# Swaps in a minibinder against ribosomal RNA small subunit methyltransferase E

The target, from Oceanispirochaeta: MKRDTVKQLLVETSLSQEESVTLTGKEYHYLCRVRRVKVGEVIELKDSSEKRYNCRILEIKEDSCLIEVGELIQSHIRPYDIHLYLCLCKGKKTDLMIRQATETGVRSITLLDSDFSQVKLKEESREDHKYERWRKIIKEAQQQSGSYINTMLNPLIKFKDLPEIQSDHTIGFFCHQEKLGPSQLADIGKGYNDIHMIIGSEGGLSSGEIEILKKKGYSSLFLGDNVLRAETASLFALAAIMTTMEIT

The starting binder: MTEKQRRITELLLRKGYALAEYNRSGDPEERARAWREYDDALRQMREEFGGNDAALAAFIPQELFN

The predicted pose of the binder on its target:
């Protein structure tokens, strides 16, 4: 594997400036056995609260290392969260979409059980190997990208279990190849801070699934003839949402 | 489809593809180039509207997604 320099290491706990933390297990192994850091070296840690700190290695032991939590690193925190819902795709496409979404900085990724998916998972936990692979993909993408967001991977759900769009601060979309009505994308900069986005599989969304989405308050994003593949659709829609938020 | 519609569509796709390339590459130079393409696409979209971000923000939903 070609090794890039990681920008940050993710830790599972909350950090506080001027405190010391003992790292063990995988975090210790990565820093001290893989990276072979030395006492006095400064590394960037991102904590469970998405705060980032410059940290100094104080002591390295056989199975642990002690670090000093230094200065908080200021980040330009995005004032909104994107929640992505992916219908399963064939081959490595789901893996790719999860990696891409993590690198874009989505808050959460939830897999959807879709009528037209040719790949099926048993309901949550049955496919532990795939979920372990996806969790690893997310962690690697976070550490390489320097993203401040700790992207969550949620269990598989059915369309009936999708959240209702009911808040003045929540907006929801699904990507579709046919024009089904006006898009609510124009409203996205009007104080929304939770954005839900559904991406269908290669086969798209069934009419029953679209009816569920409409009843739950999701609006369509018409992709036009220029965007034909699920992974392209997700990137285009994410780019449009992020660009609109960045400039409003 | 107007020329501006075609141009902004192309730039959004370039921005999205640049992000995808950034994520797929293990090579530091390729990642750096992809990130520059991402930022450059945004800059060019803004230039298409003379730096008027409100106009660009209105254009995307009205002209590209309706």
């Amino acid at each position: 594997m070609k090794r890039d320099t990681v920008k940050q290491l993710l830790v599972e706990t909350s950090l506080s400036q001027e405190e010391s933390v003992t790292l063990t297990g995988k975090e210790y192994h990565y820093l001290c056995r893989v990276r072979r850091v030395k006492v006095g070296e400064v590394i960037e840690l991102k904590d469970s609260s998405e705060k980032r700190y410059n940290c100094r290695i104080l002591e390295i032991k056989e199975d642990s290392c002690l670090i000093e939590v230094g200065e908080l690193i200021q980040s330009h925190i995005r004032p909104y969260d994107i929640h992505l819902y992916l219908c399963l795709c064939k081959g490595k496409k789901t893996d790719l979409m999860i990696r891409q979404a993590t690198e874009t900085g989505v808050r959460s990724i939830t897999l959807l059980d879709s009528d037209f998916s040719q790949v099926k998972l048993k309901e949550e936990s049955r496919e532990d190997h795939k979920y372990e692979r996806w969790r690893k993909i997310i962690k690697e993408a976070q550490q390489q990208s320097g993203s401040y967001i700790n992207t969550m991977l949620n269990p598989l759900i059915k369309f009936k279990d999708l959240p209702e769009i009911q808040s003045d601060h929540t907006i929801g979309f699904f990507c579709h190849q046919e024009k089904l009505g006006p898009s609510q994308l124009a409203d996205i900069g009007k104080g929304y801070n939770d954005i839900h986005m559904i991406i269908g599989s290669e086969g798209g969304l069934s009419s029953g699934e679209i009816e569920i989405l409409k009843k739950k308050g999701y609006s369509s994003l018409f992709l036009g003839d220029n965007v034909l593949r699920a992974e392209t659709a997700s990137l285009f829609a994410l780019a449009a949402i992020m660009t609109t938020m960045e400039i409003t | 489809m107007t020329e501006k519609q075609r141009r902004i569509t192309e730039l959004l796709l370039r921005k999205g593809y640049a992000l995808a390339e950034y994520n797929r590459s293990g090579d530091p130079e390729e990642r750096a180039r992809a990130w520059r393409e991402y930022d450059d696409a945004l800059r060019q979209m803004r230039e298409e509207f003379g730096g008027n971000d409100a106009a660009l923000a209105a254009f995307i939903p009205q002209e590209l997604f309706n």

All structures and binding effects here are computed predictions, and none has been measured.

## Trial 1

Binder R24, in helix 1, grazes target L96 and Q100, while L42 and R46, in helix 2, graze target E246 and I247. What is R24->K + L42->Q + R46->Q predicted to do to binding?

It impairs predicted binding. K24 meets target E103, Q42 stays peripheral, and Q46 loses touch with E246. Removing a positive charge near that glutamate may hurt, but no swap is tested alone. The starting binder remains the parent, the design on which the next swaps are made.

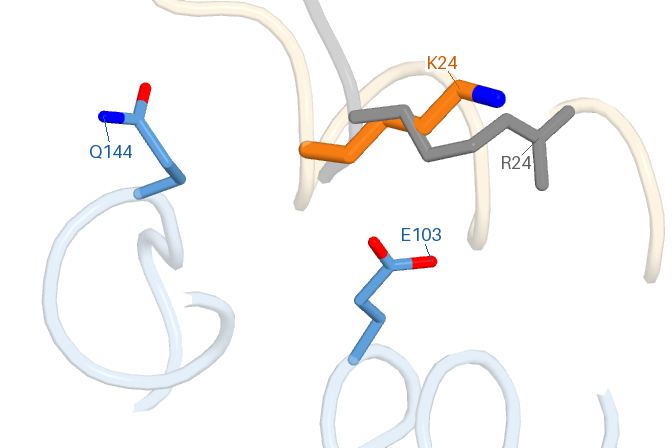
R24->K near target E103 and Q144, with the old binder laid onto the new pose (old side chain gray, new orange, target residues blue). Only one of the repeated predictions is pictured each time, with dashes for its possible hydrogen bonds; the text goes by what most predictions agree on, which may be fewer bonds.

## Trial 2

In helix 1, binder K15 hydrogen-bonds to target T243 and forms a salt bridge with E246. In helix 3, A57 rests on target I247, and P61 on L185 and A186. Would K15->Y + A57->S + P61->M be expected to bind better or worse than the parent?

Far worse, and the variant cannot be placed reliably. Tyrosine cannot keep the salt bridge, a plausible cost, though either other swap could contribute.

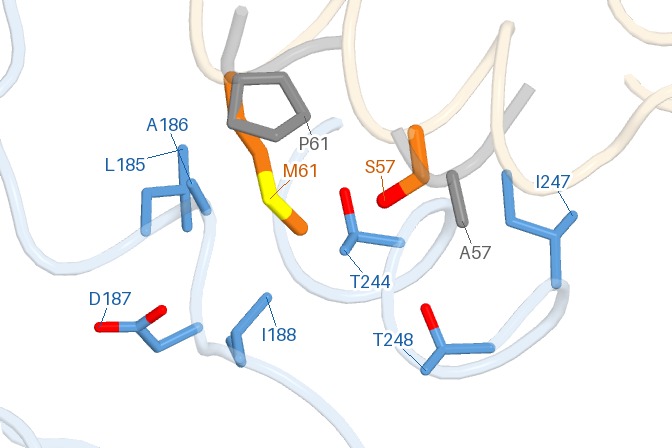
P61->M and A57->S near target L185, A186 and I247.

## Trial 3

Binder F65, at the end of helix 3, lies against target L185, L221, L223, F236 and A240. How does predicted binding shift, if at all, with F65->Y?

It shifts downward, and the pose is uncertain. Tyrosine adds only a hydroxyl, which this oily patch probably accommodates poorly.

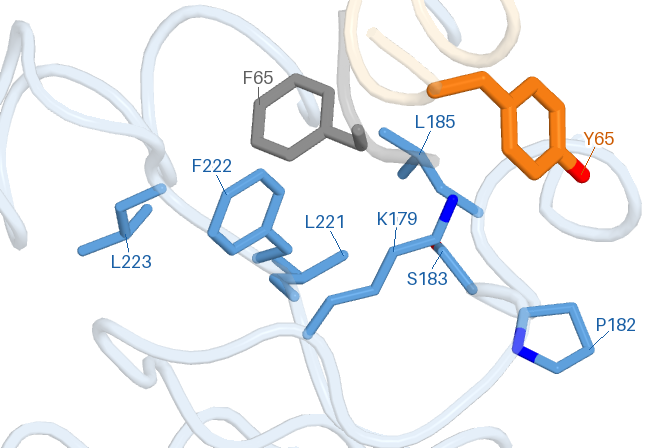
F65->Y laid onto the parent's pose, near target L185, L221 and L223.

## Trial 4

Binder L12, in helix 1, sits against F236, A240 and T243 on a target helix. Is L12->S a gain, a loss or neutral for predicted binding?

A large loss, with no dependable pose. Small, polar serine presumably leaves bare the hydrophobic surface that leucine covers.

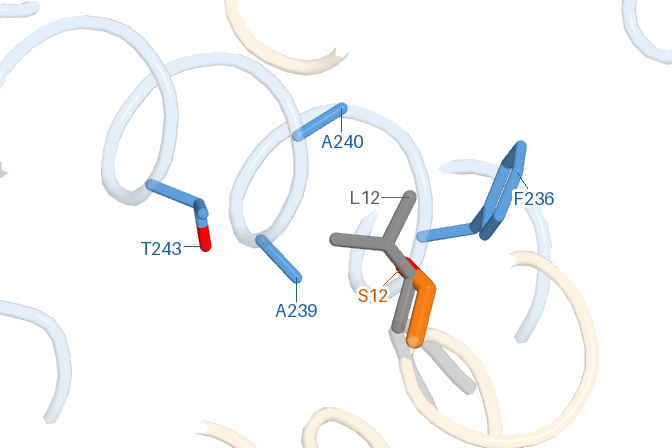
L12->S laid onto the parent's pose, near target F236, A240 and T243.

## Trial 5

Binder L13, in helix 1, touches target F236, loop residue D27 brushes target K2 and D4, and F65 occupies the patch around target L221. What does L13->A + D27->N + F65->Y do to modelled binding?

It impairs modelled binding severely and leaves the pose in doubt. F65->Y alone does less harm, so the other swaps seem to add damage, perhaps because alanine gives up leucine's reach toward F236.

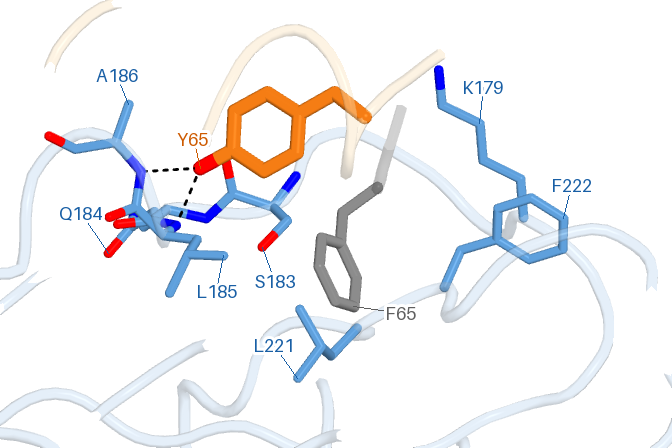
F65->Y near target L185, L221 and F222.

## Trial 6

Binder R24 has only glancing contact with target L96 and Q100. Would R24->F be expected to bind better or worse than the parent?

Worse, and its placement is unreliable. A rigid, uncharged ring may suit this edge of the site less well than a flexible, charged chain.

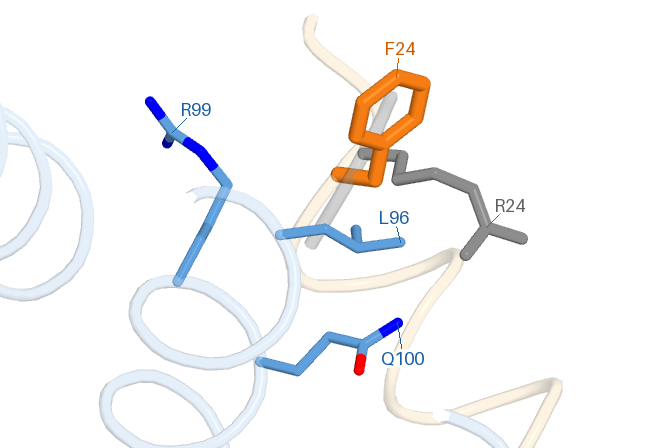
R24->F laid onto the parent's pose, near target L96, R99 and Q100.

## Trial 7

The parent still has R24 skimming target L96 and Q100. Which way, if any, does computed binding move with R24->M?

It moves downward, although M24 leans on target R99. Flexibility alone seems insufficient. Every variant replacing R24 fares worse, including the one with lysine, so arginine's particular charged group may matter, perhaps through nearby target E103. The parent stays unchanged.

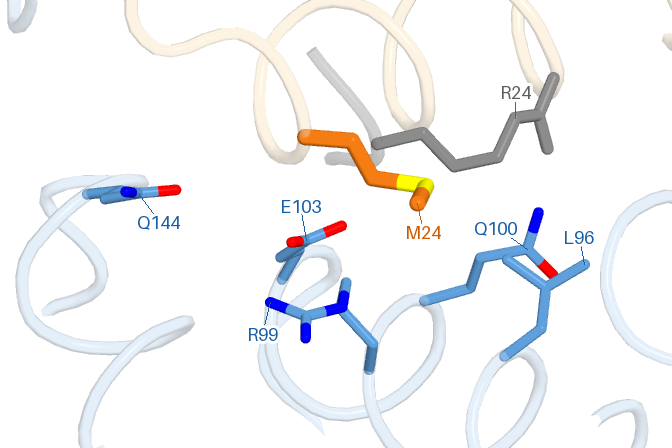
R24->M near target R99, Q100 and E103.

## Trial 8

Binder P61, in helix 3, rests on target L185 and A186 at the start of a helix. Does P61->D count as a predicted gain, a loss or neither?

A gain. D61 keeps those contacts and hydrogen-bonds to target S183 and the backbone of A186, while binder N66 adds a hydrogen bond to S183. Aspartate is well suited to capping the free backbone NH groups at a helix's start, which likely explains the benefit. This variant becomes the parent.

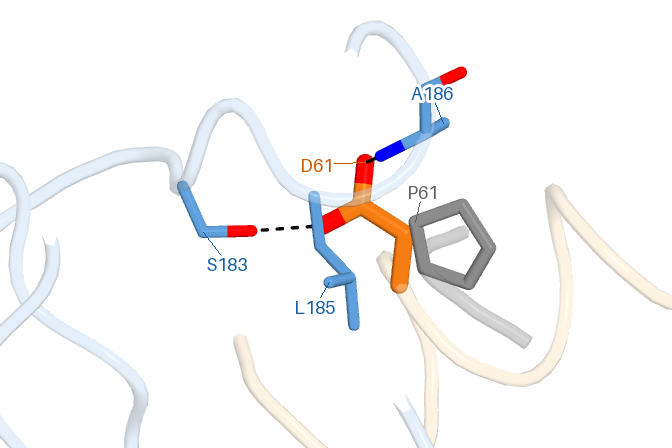
P61->D beside target S183, L185 and A186.

## Trial 9

Binder A20, in helix 1, just reaches target E103. F65 fills its hydrophobic patch and shares a backbone hydrogen bond with target F222, while terminal N66 touches target P182 and hydrogen-bonds to S183. What is the predicted effect of A20->M + F65->V + N66->S?

It enhances predicted binding. M20 extends to target Q100, T104 and L235. V65 keeps L185, L221, F236 and the backbone bond but gives up L223 and A240, and S66 preserves asparagine's contacts. Elsewhere, binder L12 gains target A239, L19 gains M242, and E30 forms a salt bridge with target K2.

Methionine's added coverage is a plausible source of the benefit, though the swaps are not separated. All three carry forward.

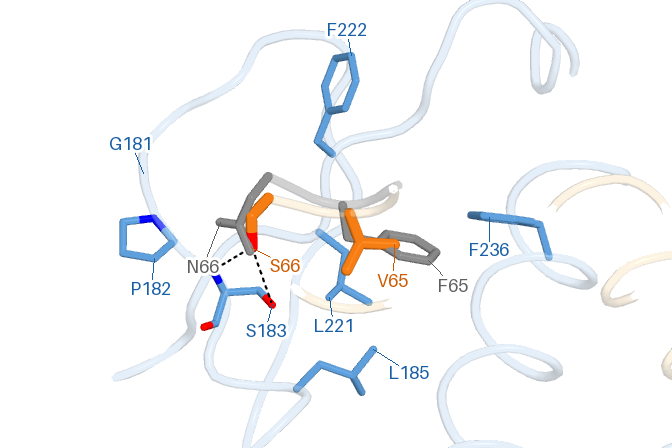
F65->V and N66->S near target S183, L185, L221 and F236.

## Trial 10

Binder L12 now touches target F236, A239, A240 and T243. Should L12->T bind better or worse than the parent in the model?

Worse. T12 keeps the other neighbors but loses T243, and the E30 salt bridge disappears, as does binder M45's contact with T243. Taken with the serine result, this suggests that the position needs leucine's length and nonpolar character.

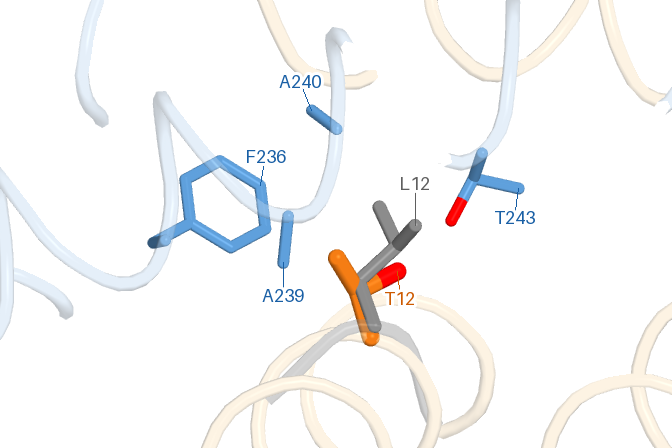
L12->T against target F236, A239, A240 and T243.

## Trial 11

Binder V65 nestles against target L185, L221 and F236, with its backbone bonded to F222. Does V65->A shift predicted binding, and in which direction?

It shifts downward. The backbone bond survives, but the side-chain contacts vanish. Alanine is probably too small to fill the patch.

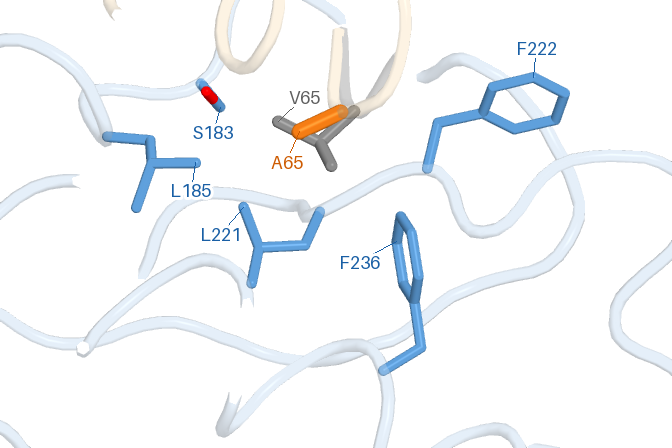
V65->A near target L185, L221, F222 and F236.

## Trial 12

In helix 1, binder K4 makes no lasting target contact and G16 skims target L235 and A239. D61 hydrogen-bonds to target S183 and the A186 backbone. Is K4->M + G16->L + D61->S a gain, a loss or neutral in the prediction?

Neutral, or close to it. M4 stays out of contact, L16 reaches target T104, L235, A239 and M242, and S61 loses aspartate's hydrogen bonds. Binder L19 also loses T104 and M242, so L16 may partly displace its neighbor. Gains and losses plausibly cancel, and the parent is kept.

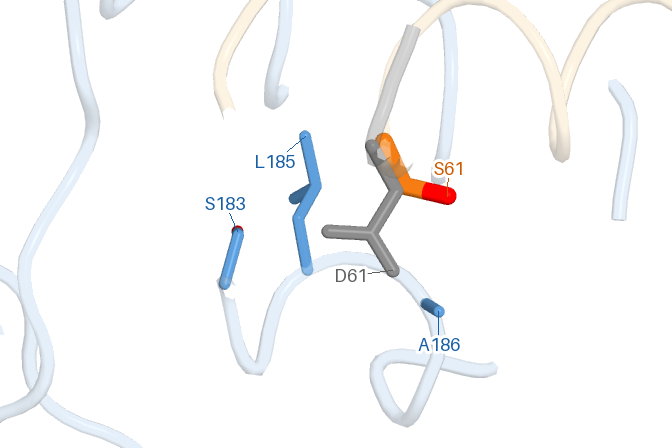
D61->S beside target S183, L185 and A186.

## Trial 13

Binder Y38, in helix 2, lies against target E246 and hydrogen-bonds to it. In helix 3, A57 touches target I247 and L64 brushes F222. What does Y38->F + A57->F + L64->M do to expected binding?

It greatly impairs expected binding. F57 spreads across target L185, A186, T244, I247 and T248, and M64 reaches F236. However, F38 has no hydroxyl to offer E246, and binder K15 loses its bond to T243. The missing polar bonds or crowding by F57 could outweigh the added contact.

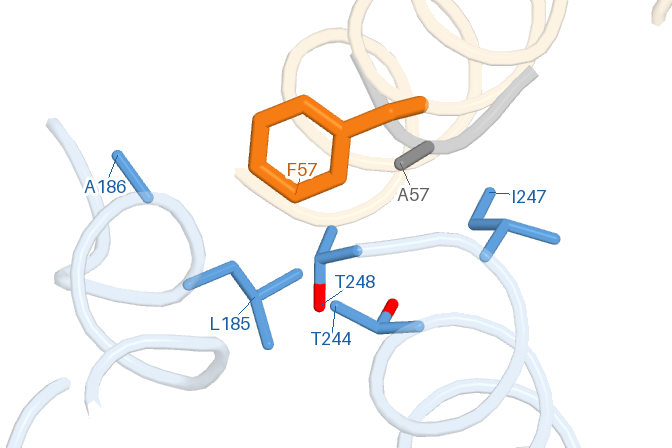
A57->F among target L185, A186, T244, I247 and T248.

## Trial 14

The parent's V65 touches target L185, L221 and F236. Would V65->W be predicted to bind better or worse?

Far worse. W65 additionally touches target F222, A237 and A240, but the backbone bond to F222 is gone, as is binder S66's bond to the S183 backbone. The large ring probably pushes the binder's tail out of position.

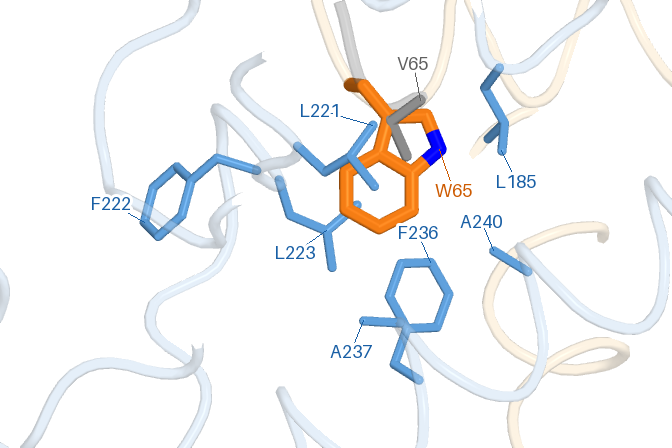
V65->W among target L185, L221, F222, F236 and A240.

## Trial 15

In helix 2, binder R31 sits close to the like charge of target K7, and Y38 bonds to target E246. D61 bonds to target S183 and A186. How does modelled binding respond to R31->I + Y38->K + D61->P?

It drops sharply. I31 removes the charge repulsion, but K38 finds no stable partner, even though E246 is oppositely charged. P61 touches S183 and L185 without hydrogen bonds. Undoing the helpful swap of trial 8 likely costs something, and losing Y38 may add to it.

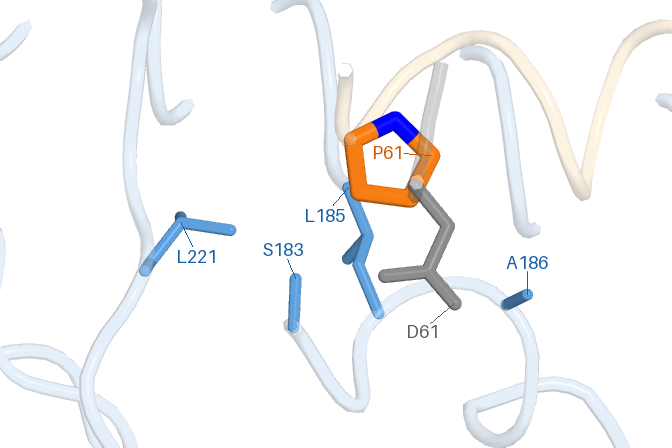
D61->P near target S183, L185 and A186.

## Trial 16

In helix 1, binder G16 skims target L235 and A239, and Y17 rests on L235. F49, in helix 2, has no persistent target contact. Is G16->A + Y17->R + F49->M a predicted gain, a loss or neutral?

A gain. A16 and R17 both touch L235, while M49 stays clear of the target. Binder L13 gains L235 and I60 gains target A240, although D61's bond to the A186 backbone and the E30 salt bridge lapse. Alanine may steady the helix and fill a small gap, but its share cannot be isolated. All three swaps are kept.

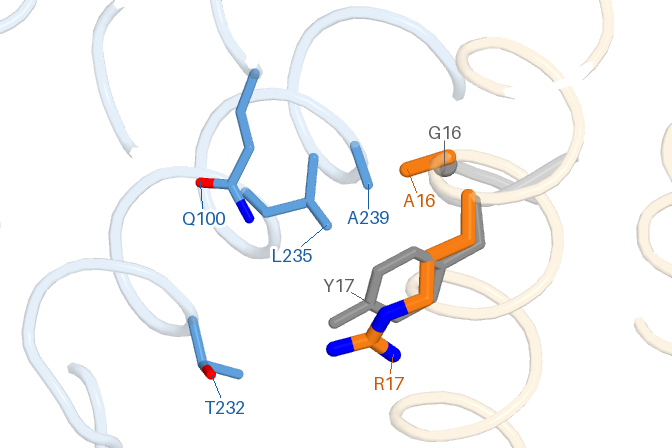
Y17->R and G16->A near target Q100, T232, L235 and A239.

## What the predictions favor

The best design comes from trial 16 and carries G16->A + Y17->R + A20->M + F49->M + P61->D + F65->V + N66->S. It is predicted to bind far better than the starting binder, with a confidently modelled interface.

Its sequence: MTEKQRRITELLLRKARALMEYNRSGDPEERARAWREYDDALRQMREEMGGNDAALAAFIDQELVS

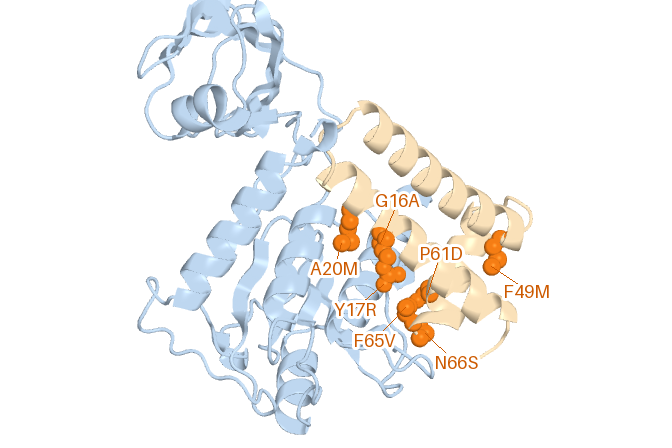
The whole final complex, with the target pale blue, the binder pale orange and side chains that differ from the start as orange spheres.

The predictions favor nonpolar coverage of the target helix bearing L235, F236, A239 and T243. Binder L12 has the clearest support, with L13, A16, L19 and M20 extending the surface toward target T104. Binder position 65 suits a moderate hydrophobic side chain such as valine, which touches target L185, L221 and F236 while preserving the backbone bond to F222.

Around this core, the favored groups are polar. Aspartate at binder position 61 and serine at 66 bond to target S183, and R24 forms a salt bridge with target E103 in the final model. Binder K15 and Y38 engage target E246 and look worth keeping, though both are changed only alongside other swaps.

The predictions disfavor small polar residues at binder position 12, alanine, tyrosine or tryptophan at 65, and replacing R24. Extra bulk deserves particular caution when it buys contact at the cost of hydrogen bonds.